# Recognition of a Rhizobium ParD antitoxin by a helical minibinder

An aspartate stood at the head of a target helix, just beyond a glycine-containing loop, and drew arginines of the starting binder into salt bridges. On either side ran helical surfaces rich in leucine and isoleucine. The target was a ParD family antitoxin of a type II toxin-antitoxin system from an unclassified Rhizobium, and the binder was a 90-residue protein of four helices.

Target sequence: MKVSIEKQWEDFVEKLVARGRYRSPEEVVTTGLSLVAQREARLKKLRDIIDASIATGGDVSDDELGAALAARIAGLKTQR

Starting binder: SRERLIEALELVKKAFESAKLPPARRSLIRRLIAAFLDNPDDVSDEDWLALAVFIANASESEESSSSSSSSSSEFKRAFLKAYEEVAAQQ

Computed backbone of the complex, before any changes:
Amino acid sequence: MKVSIEKQWEDFVEKLVARGRYRSPEEVVTTGLSLVAQREARLKKLRDIIDASIATGGDVSDDELGAALAARIAGLKTQR
Amino acid sequence: SRERLIEALELVKKAFESAKLPPARRSLIRRLIAAFLDNPDDVSDEDWLALAVFIANASESEESSSSSSSSSSEFKRAFLKAYEEVAAQQ
């Protein structure tokens, strides 16, 4: 597969390689794809959580939810 | 980071306490918050921040309200839009 990249991105990639940050344009692209894959995996997990919350009925009161959030916050503040 | 997670949780709590939402929408948001709390290993500080932004945005549109065609699909799309906003501001 072949893709066209706009000039601004070609210049950006060349700059990163020229600075020595990356060994080659291929390394920059591969690193970028890895980041995209990570983002897509996180989005998938997030979508699954949302779908489950909608499908799982369950009614907590505003007060119960507020207490649960407060407890989580307090727990994080006291961990060592 | 722990500090950013604490800040995001506090923002969600504040946004939800301040929100004026139709009962059906408020119920969906409650369930989503509960689901995030139940999945701590899968939910990051960015996800919590996106939820806070989503709640704030939903409250702003309350006035135009009346015709909100709130299906589960539309709810999900609106939340993911807020997520994209937070991720873009990195």

All structures and binding changes described here were computed, and none was measured. Each variant carried two binder mutations and was compared with its parent, the best design up to that point.

## Phe75Glu and Phe79Val

In binder helix 4, Phe75 grazed target Ile54, while Phe79 rested on target Leu46 and Ile50. Introduced together, Phe75Glu and Phe79Val conserved the predicted affinity, and the parent was kept. Neither new residue held a steady contact. Binder Asp47, Leu80 and Tyr83 gained packing on the same hydrophobic stretch, perhaps compensating for the lost rings.

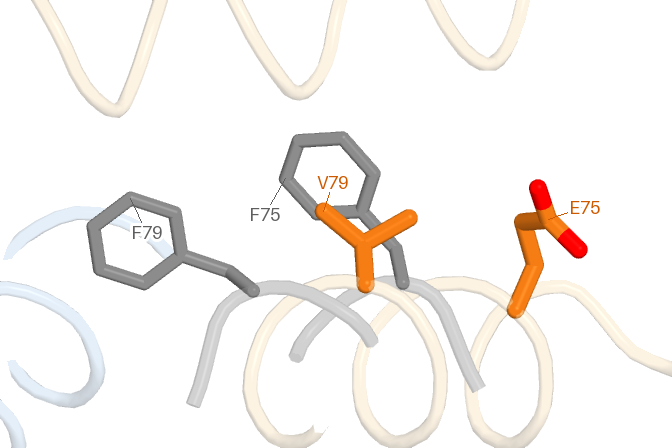
Phe79Val and Phe75Glu, with the old binder laid onto the new pose, old side chains gray, new ones orange, and no target residue (blue elsewhere) near enough to draw. In every panel, a dashed line is a polar contact in that particular model; some don't hold up in repeat predictions, and the text doesn't count them.

## Leu32Glu and Lys76Glu

Binder Leu32, in helix 2, and Lys76, in helix 4, both lay against target Ile50, and the lysine also paired with target Asp51. With Leu32Glu and Lys76Glu adopted, the binder was predicted to bind about as before, so the parent stayed. Glu32 still reached Ile50, and Glu76 formed a salt bridge with target Arg47. Having both charges nearby apparently let the target accommodate the reversal.

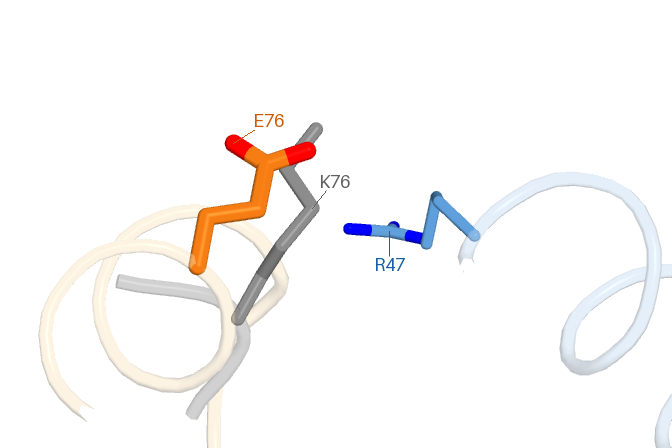
Lys76Glu with target Arg47, the old binder laid onto the new pose.

## Ile33Arg and Glu84Lys

Ile33, in binder helix 2, nestled against target Leu65 and Leu69, whereas Glu84, in helix 4, only brushed target Arg39. According to the model, Ile33Arg with Glu84Lys greatly decreased binding, and the pair was discarded. The complex could not be placed reliably. Burying a charge among leucines was a plausible cause, although Lys84 might also have repelled Arg39.

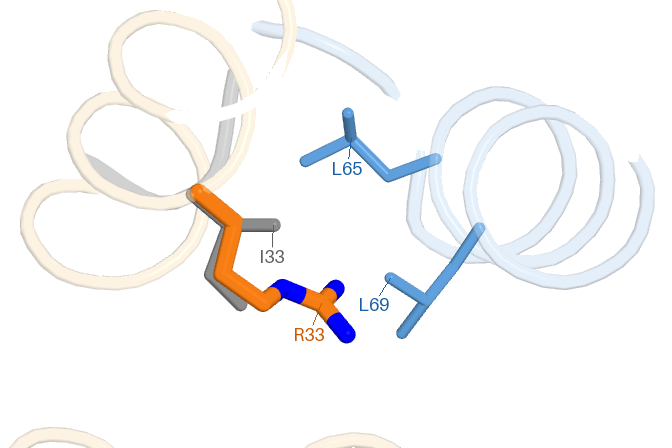
Ile33Arg with target Leu65 and Leu69.

## Leu37Phe and Glu84Trp

Leu37, in binder helix 2, contacted target Ala68, Leu69 and Arg72, its backbone hydrogen-bonding to the arginine. Glu84 lay at the rim. For Leu37Phe with Glu84Trp, predicted binding worsened, and the parent remained. Phe37 kept the packing without the hydrogen bond, and Trp84 met target Arg39 and Leu43. Binder Ile33 and Trp48 lost target Leu69, suggesting that the ring crowded its neighbours.

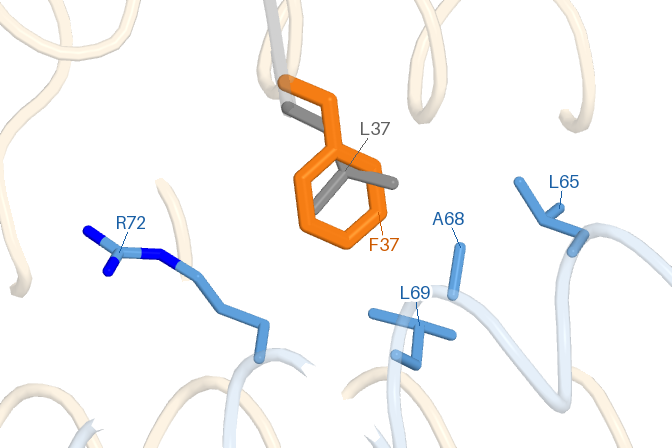
Leu37Phe with target Leu65, Ala68, Leu69 and Arg72.

## Arg30His and Phe79Leu

Arg30, in binder helix 2, formed salt bridges with target Asp59 and Asp62, hydrogen-bonded to the Val60 backbone and lay along Leu65. Phe79 covered target Leu46 and Ile50. Once Arg30His and Phe79Leu were in the sequence, expected affinity was lower, and both were dropped. His30 hydrogen-bonded to Val60 and Asp62 but made no salt bridge, while Leu79 reached only Ile50. Since valine had been tolerated at 79, the missing charge seemed the likelier cause.

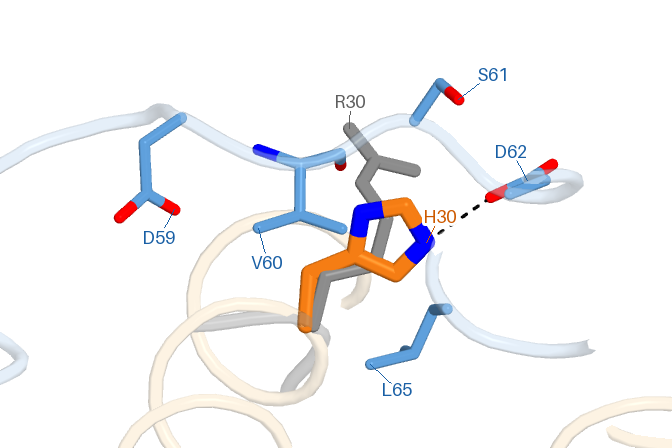
Arg30His with target Asp59, Val60, Ser61, Asp62 and Leu65.

## Arg26Gln and Ala87Phe

Arg26, in binder helix 2, also paired with target Asp62, and Ala87, in helix 4, scarcely reached target Arg39. Arg26Gln and Ala87Phe together compromised the predicted affinity and were not retained. Gln26 had no lasting partner, and Phe87 merely skimmed target Arg42. A salt bridge had apparently been surrendered for little new packing.

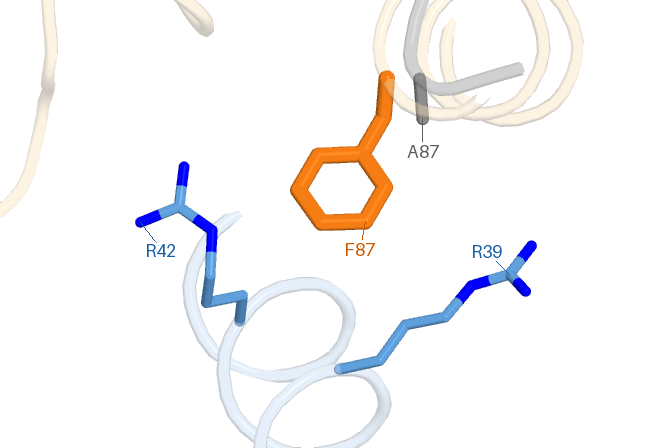
Ala87Phe with target Arg39 and Arg42.

## Arg30Asp and Glu84Pro

Binder Arg30 bridged the target's aspartates, and Glu84 sat loosely beside target Arg39. Carrying Arg30Asp and Glu84Pro, the binder was predicted to bind more loosely, so the parent stood. Asp30 still touched target Leu65 but brought a like charge close to Asp62. Pro84 made no stable contact and might have distorted its helix, so repulsion was only one possible explanation.

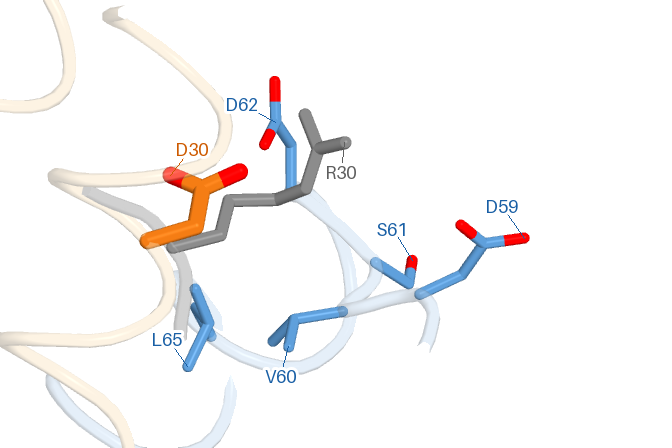
Arg30Asp with target Asp59, Val60, Ser61, Asp62 and Leu65.

## Ala35Tyr and Ala87Leu

Ala35, in binder helix 2, fell just short of target Ile49 and Ser53, as Ala87 did of target Arg39. In the model, Ala35Tyr with Ala87Leu increased binding, and this variant became the parent. Tyr35 spread across target Ile49, Ala52 and Ser53, while Leu87 remained marginal. The ring probably covered surface that alanine had left open, although neither mutation was tested alone.

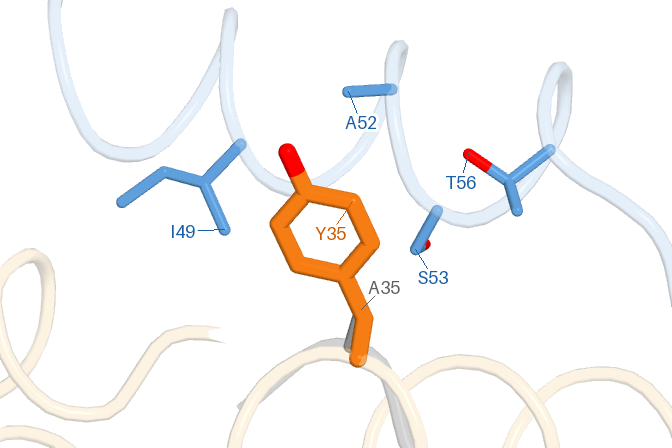
Ala35Tyr with target Ile49, Ala52, Ser53 and Thr56.

## Lys76Arg and Phe79His

Binder Lys76 lay on target Ile50 and paired with Asp51, beside Phe79 on target Leu46 and Ile50. Predicted binding worsened with Lys76Arg and Phe79His, and the parent was kept. Arg76 preserved the salt bridge and His79 the packing partners, so the contacts did not explain the decline.

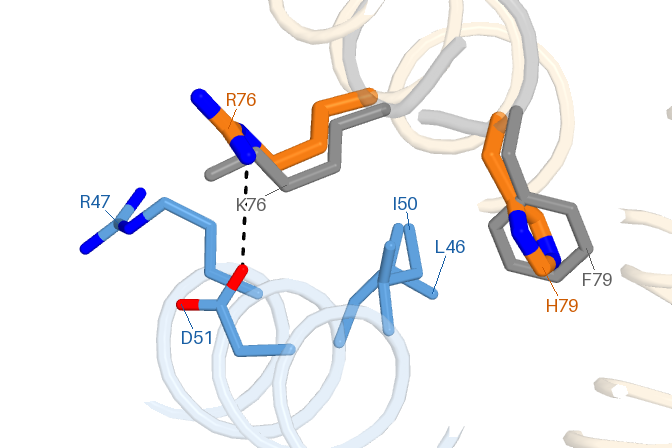
Lys76Arg and Phe79His with target Leu46, Arg47, Ile50 and Asp51.

## Leu9Ile and Ala34Ser

Leu9, in binder helix 1, leaned on target Ile73, and Ala34, in helix 2, grazed target Leu65. With Leu9Ile and Ala34Ser in place, expected affinity was essentially unchanged, and neither was carried forward. Ile9 still met Ile73, and Ser34 brushed target Val60 and Leu65. Both mutations conserved approximate size, which presumably preserved the fit.

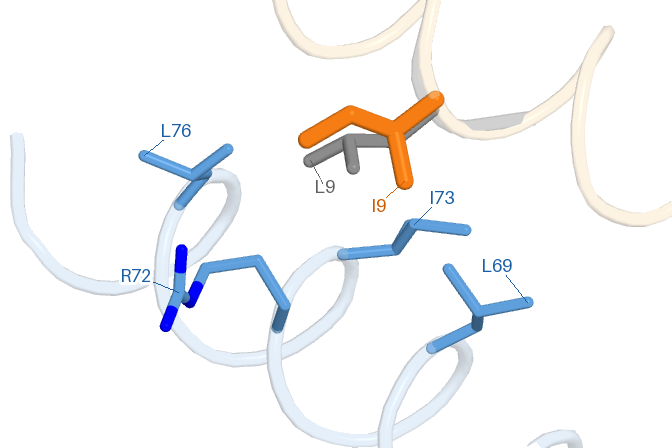
Leu9Ile with target Leu69, Arg72, Ile73 and Leu76.

## Ile6Gln and Tyr83Asp

Ile6, in binder helix 1, contacted target Leu76 and Lys77, while Tyr83, in helix 4, covered target Leu43 and Leu46. Ile6Gln and Tyr83Asp severely compromised the predicted affinity and were discarded. Gln6 kept its partners, but Asp83 lost steady contact, and binder Phe75 and Lys76 slipped off target Ile50. Replacing a ring with a short carboxylate beside leucines was probably the greater cost.

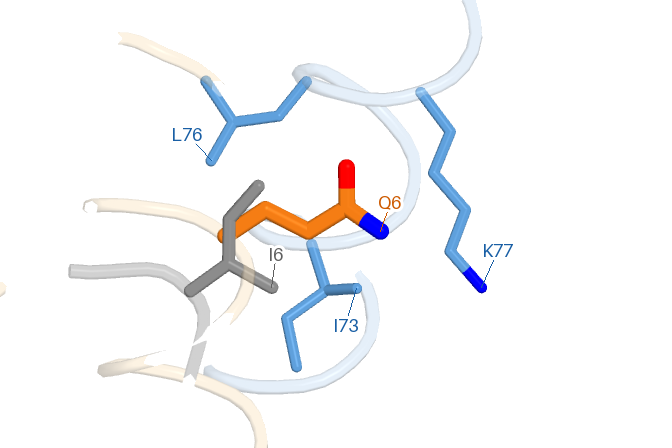
Ile6Gln with target Ile73, Leu76 and Lys77.

## Glu10Asp and Leu32Phe

Glu10, in binder helix 1, lay along target Ile73 and formed a salt bridge with Lys77. Leu32 touched target Ile50. Once Glu10Asp and Leu32Phe were adopted, the binder was predicted to bind far more loosely, and the parent remained. Asp10 lost the bridge and hardly reached Ile73, apparently being too short. Phe32 contacted target Ile50 and Ser53, though its bulk might also have contributed to the loss.

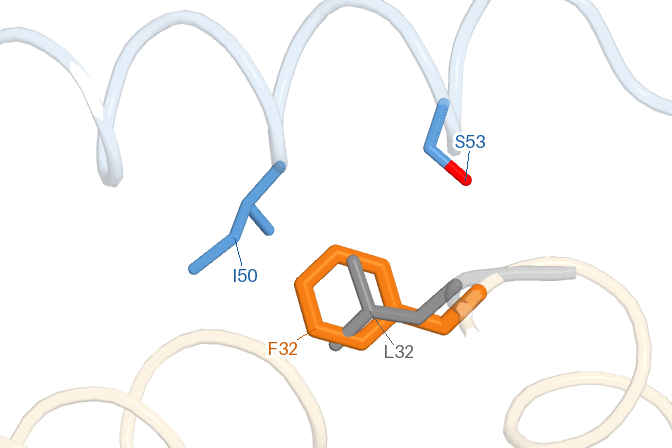
Leu32Phe with target Ile50 and Ser53.

## Tyr35Met and Lys76His

Binder Tyr35 covered target Ile49, Ala52 and Ser53, and Lys76 engaged target Ile50 and Asp51. By the model's account, Tyr35Met with Lys76His sharply decreased binding, so both were dropped. Met35 kept the tyrosine's partners, whereas His76 only rested on target Arg47, and binder Leu80 lost target Leu46 and Arg47. Either the absence of any salt bridge at 76 or the loss of the flat ring at 35 could have been responsible.

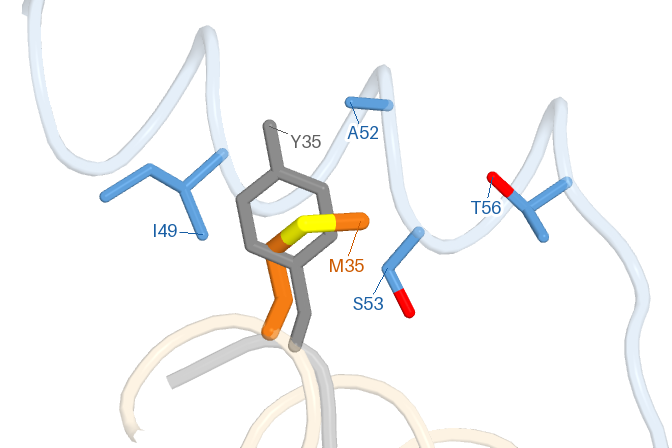
Tyr35Met with target Ile49, Ala52, Ser53 and Thr56.

## Glu10Val and Trp48Met

Binder Glu10 engaged target Ile73 and Lys77, and Trp48, in helix 3, reached target Leu69. For Glu10Val with Trp48Met, predicted binding worsened, leaving the parent in place. Val10 retained Ile73 without the salt bridge, and Met48 made no persistent contact. Both variants at position 10 had thus lost Lys77 and fared worse, hinting that the pairing mattered, though each carried a second mutation.

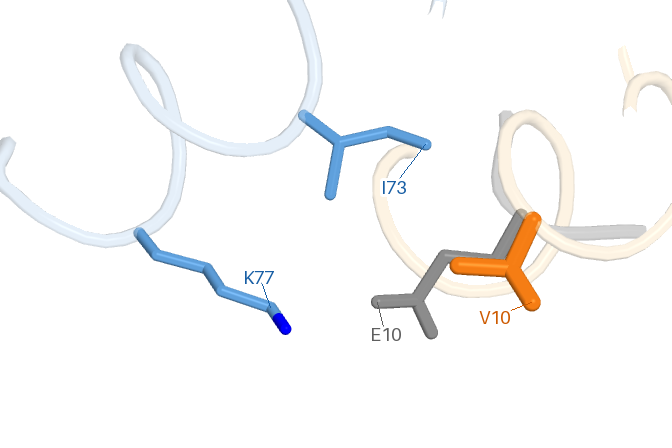
Glu10Val with target Ile73 and Lys77.

## Asp47Met and Ser72Lys

Asp47, in binder helix 3, formed a salt bridge with target Arg42, and Ser72, in helix 4, skimmed target Ile54. Once Asp47Met and Ser72Lys were in the sequence, expected affinity was higher, and this variant became the parent. Met47 settled against target Lys45, Leu46 and Ile49, while Lys72 lay on Ile54. Long, flexible side chains seemed to bury enough nonpolar surface to outweigh the lost bridge, although their separate shares were unknown.

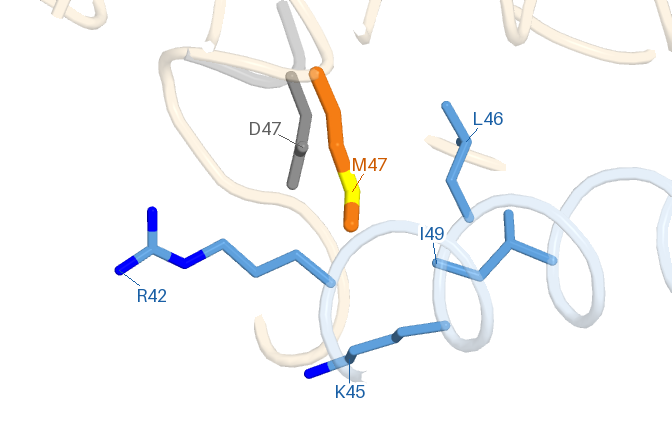
Asp47Met with target Arg42, Lys45, Leu46 and Ile49.

## Ala34Arg and Asp42Glu

Binder Ala34 grazed target Leu65, and Asp42, in a binder loop, brushed target Lys45 and Ile49. Ala34Arg and Asp42Glu together conserved the predicted affinity, so the parent stayed. Arg34 reached target Val60, and Glu42 formed a salt bridge with Lys45. These contacts might have been too exposed to solvent to add much.

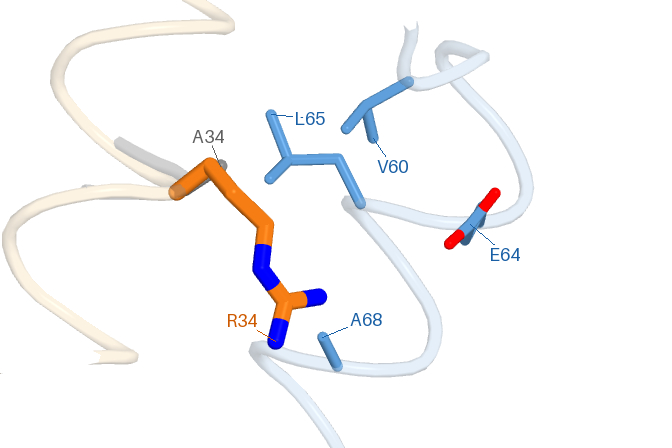
Ala34Arg with target Val60, Glu64, Leu65 and Ala68.

## Arg31Lys and Lys76Arg

Arg31, in binder helix 2, lay across target Gly57 and Gly58 and made a backbone hydrogen bond with Ser53. Lys76 engaged target Ile50 and Asp51. With Arg31Lys and Lys76Arg, the binder was predicted to bind more loosely, and the parent was kept. Lys31 lost the hydrogen bond and only skimmed the loop, while Arg76 preserved its bridge. A flat guanidinium might have suited the glycines better, but Arg76 had accompanied an earlier decline too.

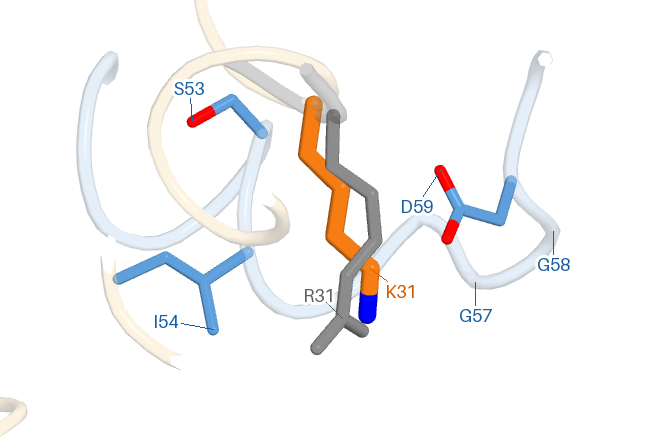
Arg31Lys with target Ser53, Ile54, Gly57, Gly58 and Asp59.

## The final design and the target's preferences

The best design carried Ala35Tyr, Asp47Met, Ser72Lys and Ala87Leu. It was predicted to bind better than the starting binder, through a confidently modelled interface.

Final binder: SRERLIEALELVKKAFESAKLPPARRSLIRRLIAYFLDNPDDVSDEMWLALAVFIANASESEESSSSSSSSKSEFKRAFLKAYEEVLAQQ

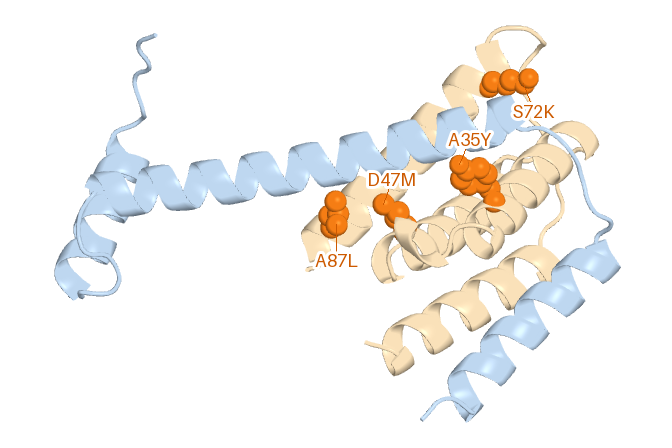
The whole final complex, target pale blue and binder pale orange, with side chains that differ from the start as orange spheres.

Although every inference rested on paired mutations, the predictions favored broad nonpolar coverage of the target helix running from Leu43 to Ile54. Binder Tyr35, Met47 and Tyr83 supplied it, helped by the long side chain of Lys72. Against target Leu65 and Leu69, they favored keeping the binder's aliphatic Ile33 and Leu37, together with Trp48.

Around this packing, the predictions favored binder arginines at 26 and 30 facing target Asp62, another at 31 over the glycine loop, and a glutamate at 10 long enough to reach target Lys77. Binder position 76 fared best with lysine, or with glutamate paired to target Arg47, while 34 and 42 were permissive. The changes to avoid, on these predictions, were a charge at binder position 33 or 83, an acid or histidine at 30, a shorter side chain at 10, and possibly phenylalanine at 32 or 37.